Designing a nanobody against HypC

The target is HypC from Bacillota, a small protein that helps assemble hydrogenase enzymes. The site combines a helix and short tail at the end of the chain shown with the strand at its beginning and a nearby patch of sheet.

Target sequence: MCVALPGTVIEVRDKDATVDFNGNTVNARTGLVDVQKGDRVLVHAGCIMQKVSESEAEEIERLFKELEAI

Starting binder, a nanobody of 119 residues: EVQLVESGGGLVQPGRSLTLSCAASGFTFEVYSEGWYRQAPGKQRELVAAINSRYTKYADSVKGRFTISRDNAKNSIYLQMNSLRPEDTALYYCARLERLSGFLFRLVWGQGTQVTVSS

All structures and binding outcomes here are predictions from modeled complexes, not measurements. Residues are numbered sequentially along each chain, without an antibody numbering scheme.

At the start, all three of the binder's variable loops (CDR1, CDR2 and CDR3) and part of its framework meet the target's helix and tail, notably Leu63, Phe64, Leu67 and Ile70. Binder Leu107 and Trp109 also form backbone hydrogen bonds with target Val3 and Met1. Each mutant is made from the running best and compared with it.

1. The first mutant changes arginine 96 to tyrosine and is predicted to bind about as strongly as the running best. This CDR3 arginine only grazes target Leu67, and tyrosine finds no lasting contact, so there seems to be little to gain or lose. The starting design stays.

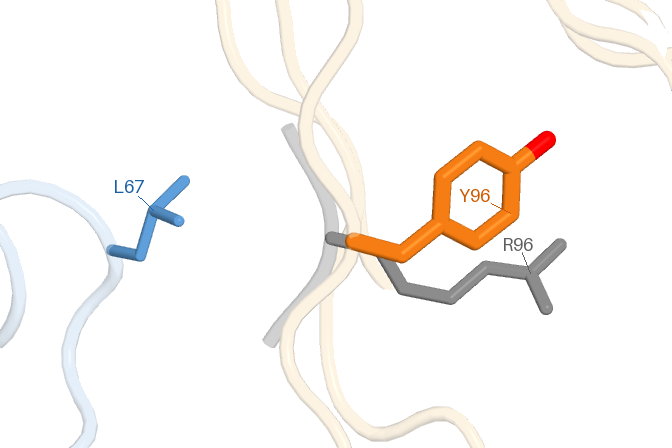
Arginine 96 to tyrosine near target Leu67, with the old side chain in gray, the new one in orange and the target in blue. Here and below, any dashes link polar atoms that lie close in one sampled model; the text counts only contacts that most of the models share.

2. Following a change of isoleucine 51 to tyrosine, the binder is expected to hold the target about as tightly as before. Either residue at this CDR2 position just brushes target Ile70. Elsewhere, binder Tyr37 gains a hydrogen bond to target Glu66 and binder Tyr55 settles against Ile70, without evident benefit. The change is not kept.

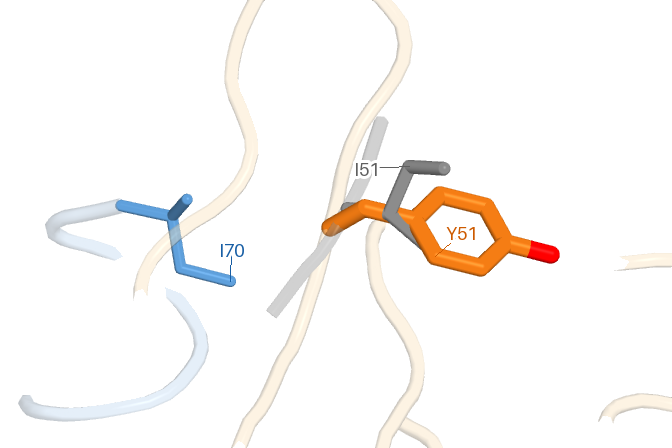
Isoleucine 51 to tyrosine, with target Ile70.

3. Predicted binding after changing phenylalanine 105 to tyrosine is about the same. Both rings rest on target Phe64 from CDR3, which suggests that the added hydroxyl matters little. The mutant also shows a backbone hydrogen bond between this position and target Leu5, but gains no advantage overall, so phenylalanine stays.

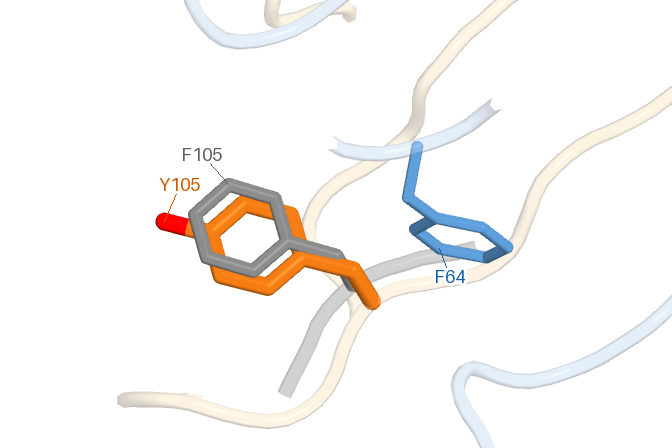
Phenylalanine 105 to tyrosine, with target Phe64.

4. With arginine 96 changed to methionine, the computed affinity hardly moves. Methionine skims target Leu67 much as arginine does, so the positive charge appears to contribute little here. The starting design remains the running best.

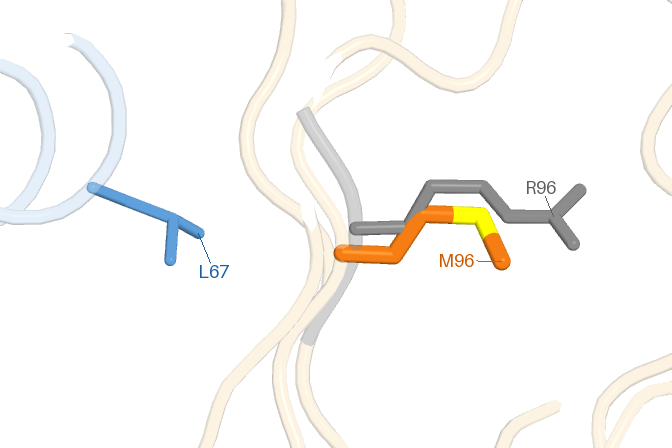
Arginine 96 to methionine, with target Leu67.

5. Here, changing leucine 97 to isoleucine raises predicted binding. Before and after, this CDR3 residue lies against target Phe64, Leu67 and Glu68, so the contacts alone do not explain the gain. Isoleucine branches closer to the backbone and may fit the helix better or steady the loop. This mutant becomes the running best.

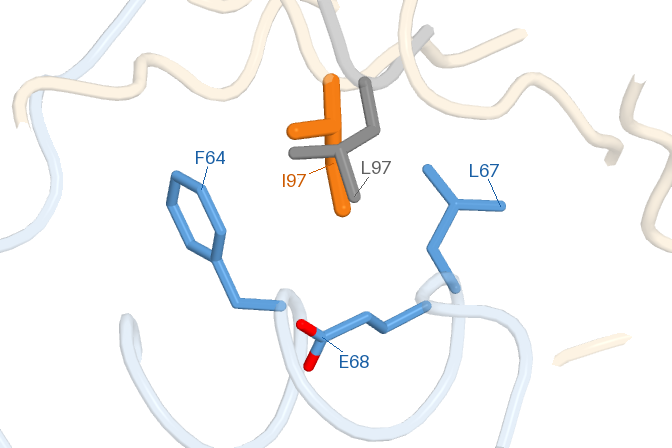
Leucine 97 to isoleucine, with target Phe64, Leu67 and Glu68.

6. The modeled complex suggests that changing leucine 107 to tyrosine greatly loosens binding. This CDR3 leucine links two parts of the site: its backbone pairs with target Val3 while its side chain nestles against Leu63 and Phe64 on the helix. The mutant cannot be placed reliably on the target, perhaps because a larger, rigid ring does not fit that junction. Leucine stays.

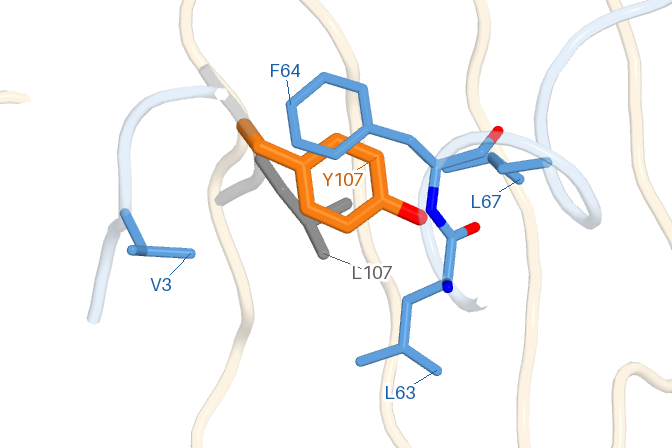
Leucine 107 to tyrosine, overlaid on the earlier design's pose, with target Val3, Leu63, Phe64 and Leu67.

7. The next mutant changes tyrosine 55 to glycine and is predicted to bind more strongly than the running best. The CDR2 tyrosine has no stable contact with the target, and glycine only grazes Ile70. Nearby, however, binder Lys57 gains a hydrogen bond to the backbone of target Ala69. Glycine allows backbone shapes that other residues resist, which may help the loop settle against the tail. The change is carried forward alongside Ile97.

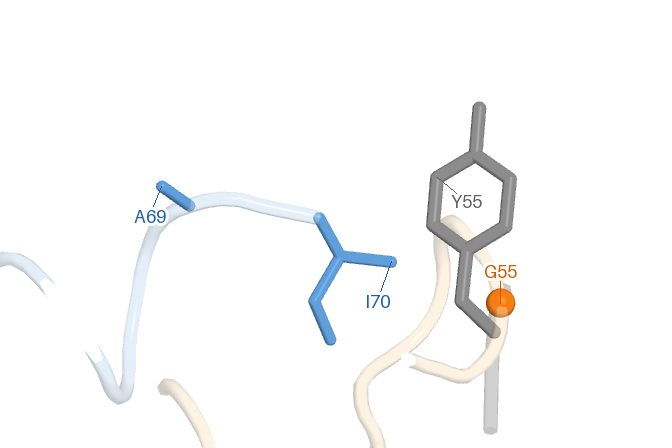
Tyrosine 55 to glycine, with target Ala69 and Ile70.

8. Following a change of glycine 55 to isoleucine, the binder is expected to hold the target less tightly. Isoleucine makes fuller contact with target Ile70, but binder Lys57 loses its hydrogen bonds to the backbone of target Glu66 and Ala69, and binder Ser33 no longer rests against target Leu67. A local hydrophobic gain seems to cost more valuable contacts elsewhere, so glycine stays.

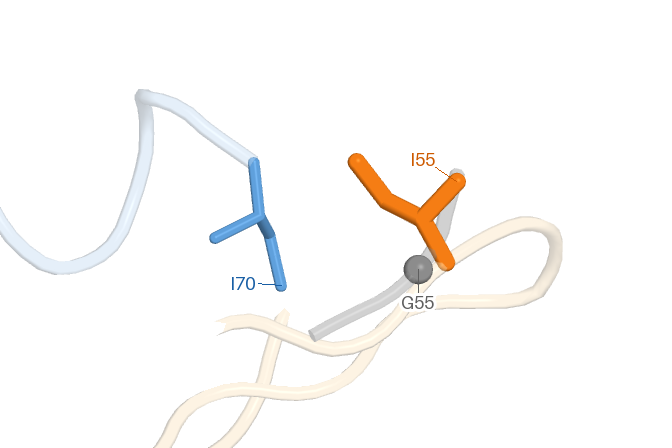
Glycine 55 to isoleucine, with target Ile70.

9. Predicted binding after changing glycine 35 to methionine is far weaker. This CDR1 glycine lies just within reach of target Leu67, and its lack of a side chain may leave room for the helix. Crowding is only an inference, since the mutant yields no dependable bound structure. The change is dropped.

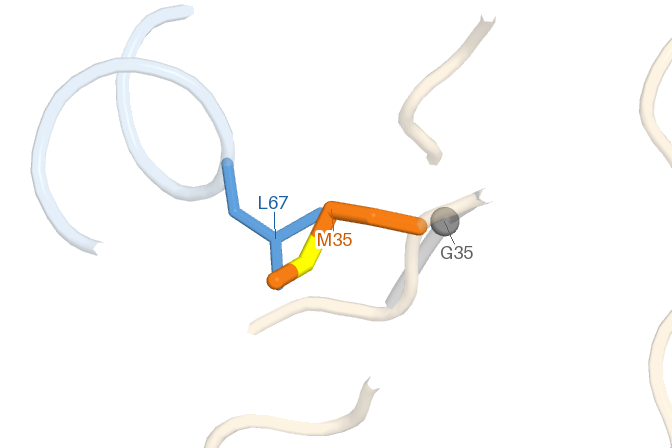
Glycine 35 to methionine, overlaid on the earlier design's pose, with target Leu67.

10. With lysine 57 changed to isoleucine, the computed affinity falls steeply. This CDR2 lysine donates hydrogen bonds to the backbone of target Glu66 and Ala69 and lies along Ala69 and Ile70. A positive amino group suits the exposed carbonyls where a helix ends, and isoleucine offers nothing comparable. That probably explains the loss, though the mutant's placement is too uncertain to show its contacts. Lysine stays.

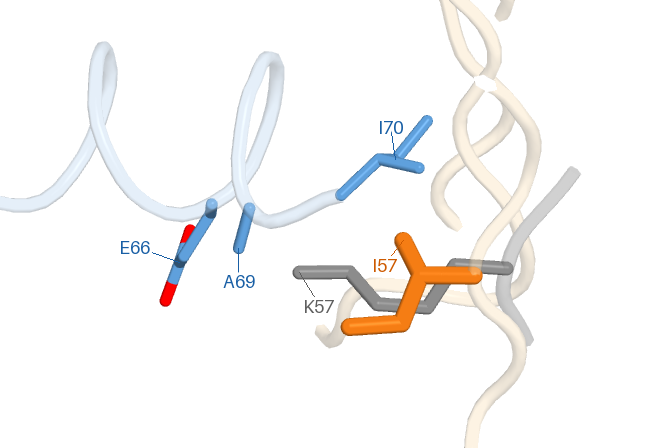
Lysine 57 to isoleucine, with target Glu66, Ala69 and Ile70.

11. Here, changing isoleucine 97 to arginine sharply lowers predicted binding. Arginine still meets target Phe64 and Glu68, even forming a salt bridge with the latter, but it gives up Leu67. Binder Lys57 also loses its hydrogen bond to target Glu66 and its contact with Ile70. The charge pair apparently cannot replace a hydrophobic fit against the helix, and isoleucine is retained.

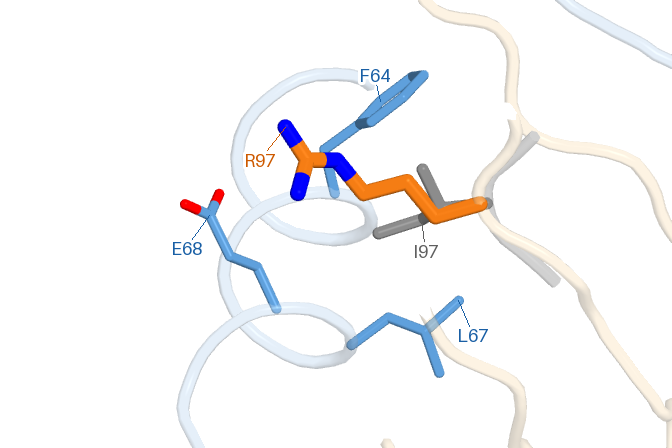
Isoleucine 97 to arginine, with target Phe64, Leu67 and Glu68.

12. The modeled complex suggests that changing threonine 56 to phenylalanine leaves binding essentially unchanged. Both residues make only glancing contact with target Ile70 from CDR2, so the added hydrophobic surface seems to go unused. Threonine stays.

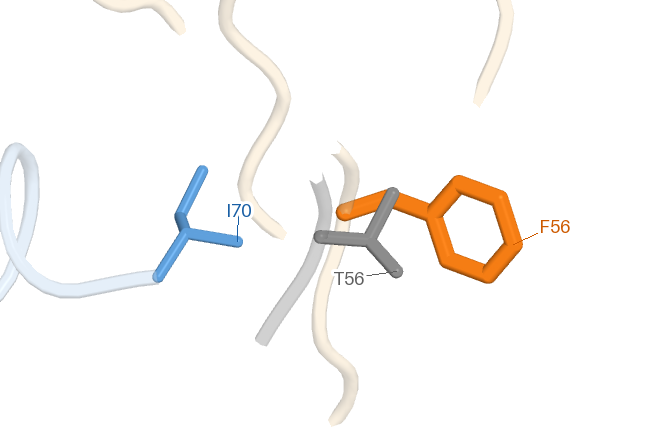
Threonine 56 to phenylalanine, with target Ile70.

13. The next mutant changes phenylalanine 103 to histidine and is predicted to bind about as strongly as the running best. This CDR3 phenylalanine reaches target Phe21, Asn24 and Val26 in the starting design, but leans only on Asn24 in the running best. Histidine's more polar ring preserves that contact, which may be why the swap is neutral. It is not kept.

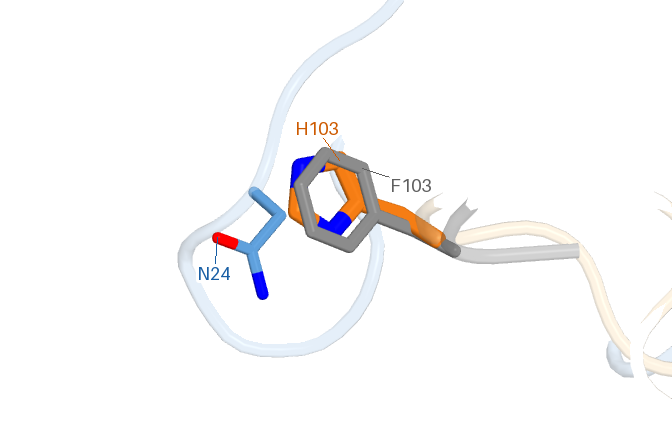
Phenylalanine 103 to histidine, with target Asn24.

14. Following a change of alanine 95 to leucine, the binder is expected to hold the target far less tightly. Alanine, at the base of CDR3, scarcely reaches target Leu67, whereas leucine presses against it and the binder shifts. Binder Tyr37 trades its hydrogen bond to the target's Leu63 backbone for one to Glu66, and binder Ala50 moves from target Ile70 to Leu67. Binder Phe103 gains a backbone bond with target Leu5, while binder Lys57 loses its bond to target Ala69. The extra bulk seems to force a poorer arrangement, so alanine stays.

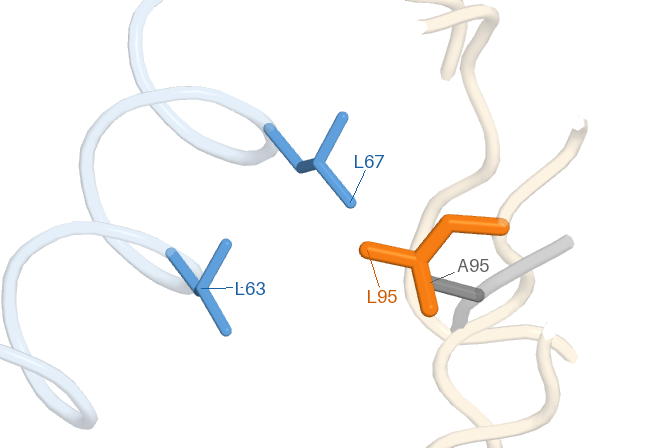
Alanine 95 to leucine, with target Leu63 and Leu67.

15. Predicted binding after changing arginine 96 to valine is about the same. Valine, like arginine, only brushes target Leu67. Binder Leu47 and Ala50 gain contact with that leucine while binder Lys57 slips off target Ile70, and these effects may cancel. The running best stands.

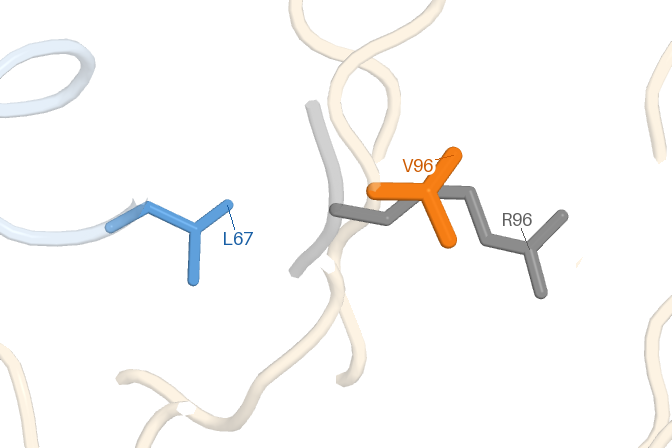
Arginine 96 to valine, with target Leu67.

16. With phenylalanine 103 changed to proline, the computed affinity moves upward. Where phenylalanine rests only on target Asn24, proline sits against Phe21, Asn24 and Val26, and binder Leu47 gains contact with target Leu67. Proline's compact ring restricts the backbone and may hold CDR3 against the sheet in a way that neither phenylalanine nor histidine does. The change is kept.

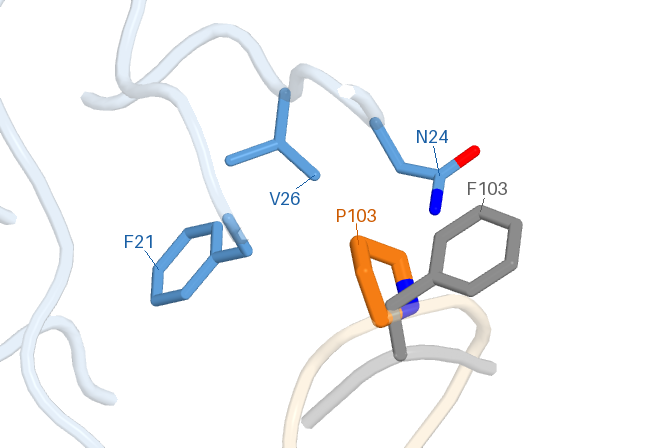
Phenylalanine 103 to proline, with target Phe21, Asn24 and Val26.

The best design overall combines leucine 97 to isoleucine, tyrosine 55 to glycine and phenylalanine 103 to proline. It is predicted to bind far better than the start, and its interface is modeled with confidence.

Final sequence: EVQLVESGGGLVQPGRSLTLSCAASGFTFEVYSEGWYRQAPGKQRELVAAINSRGTKYADSVKGRFTISRDNAKNSIYLQMNSLRPEDTALYYCARIERLSGPLFRLVWGQGTQVTVSS

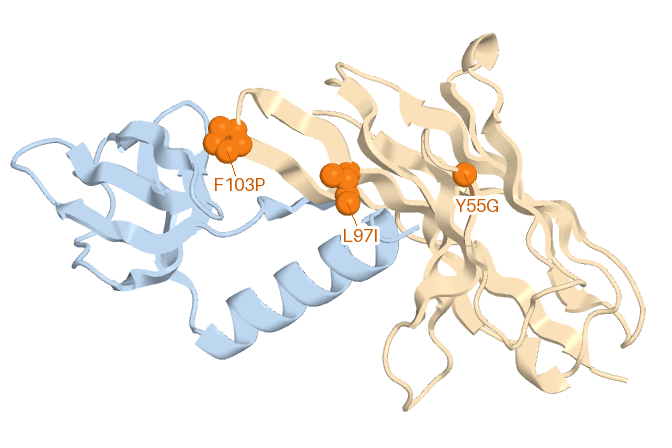
The whole final complex, with the target in pale blue, the binder in pale orange and the side chains that differ from the start as orange spheres.

The predictions favor a binder that fits the target's hydrophobic helix face (Leu63, Phe64 and Leu67) while hydrogen bonding to the backbone around it. Against the helix, that means branched aliphatic side chains at binder Ile97 and Leu107, supported by the rings of Tyr37 and Phe105. Binder positions 105, 107 and 109 pair their backbones with target Leu5, Val3 and Met1, and a compact proline at binder 103 suits the neighboring sheet. At the target's tail, the models prefer binder Lys57 as a hydrogen bond donor, with a flexible glycine at 55.

They disfavor extra bulk at binder positions 35, 95 and 107, arginine at 97, and hydrophobic swaps that cost Lys57's hydrogen bonds. Binder positions 51, 56 and 96, which hardly reach the target, tolerate the changes tried but bring no predicted gain.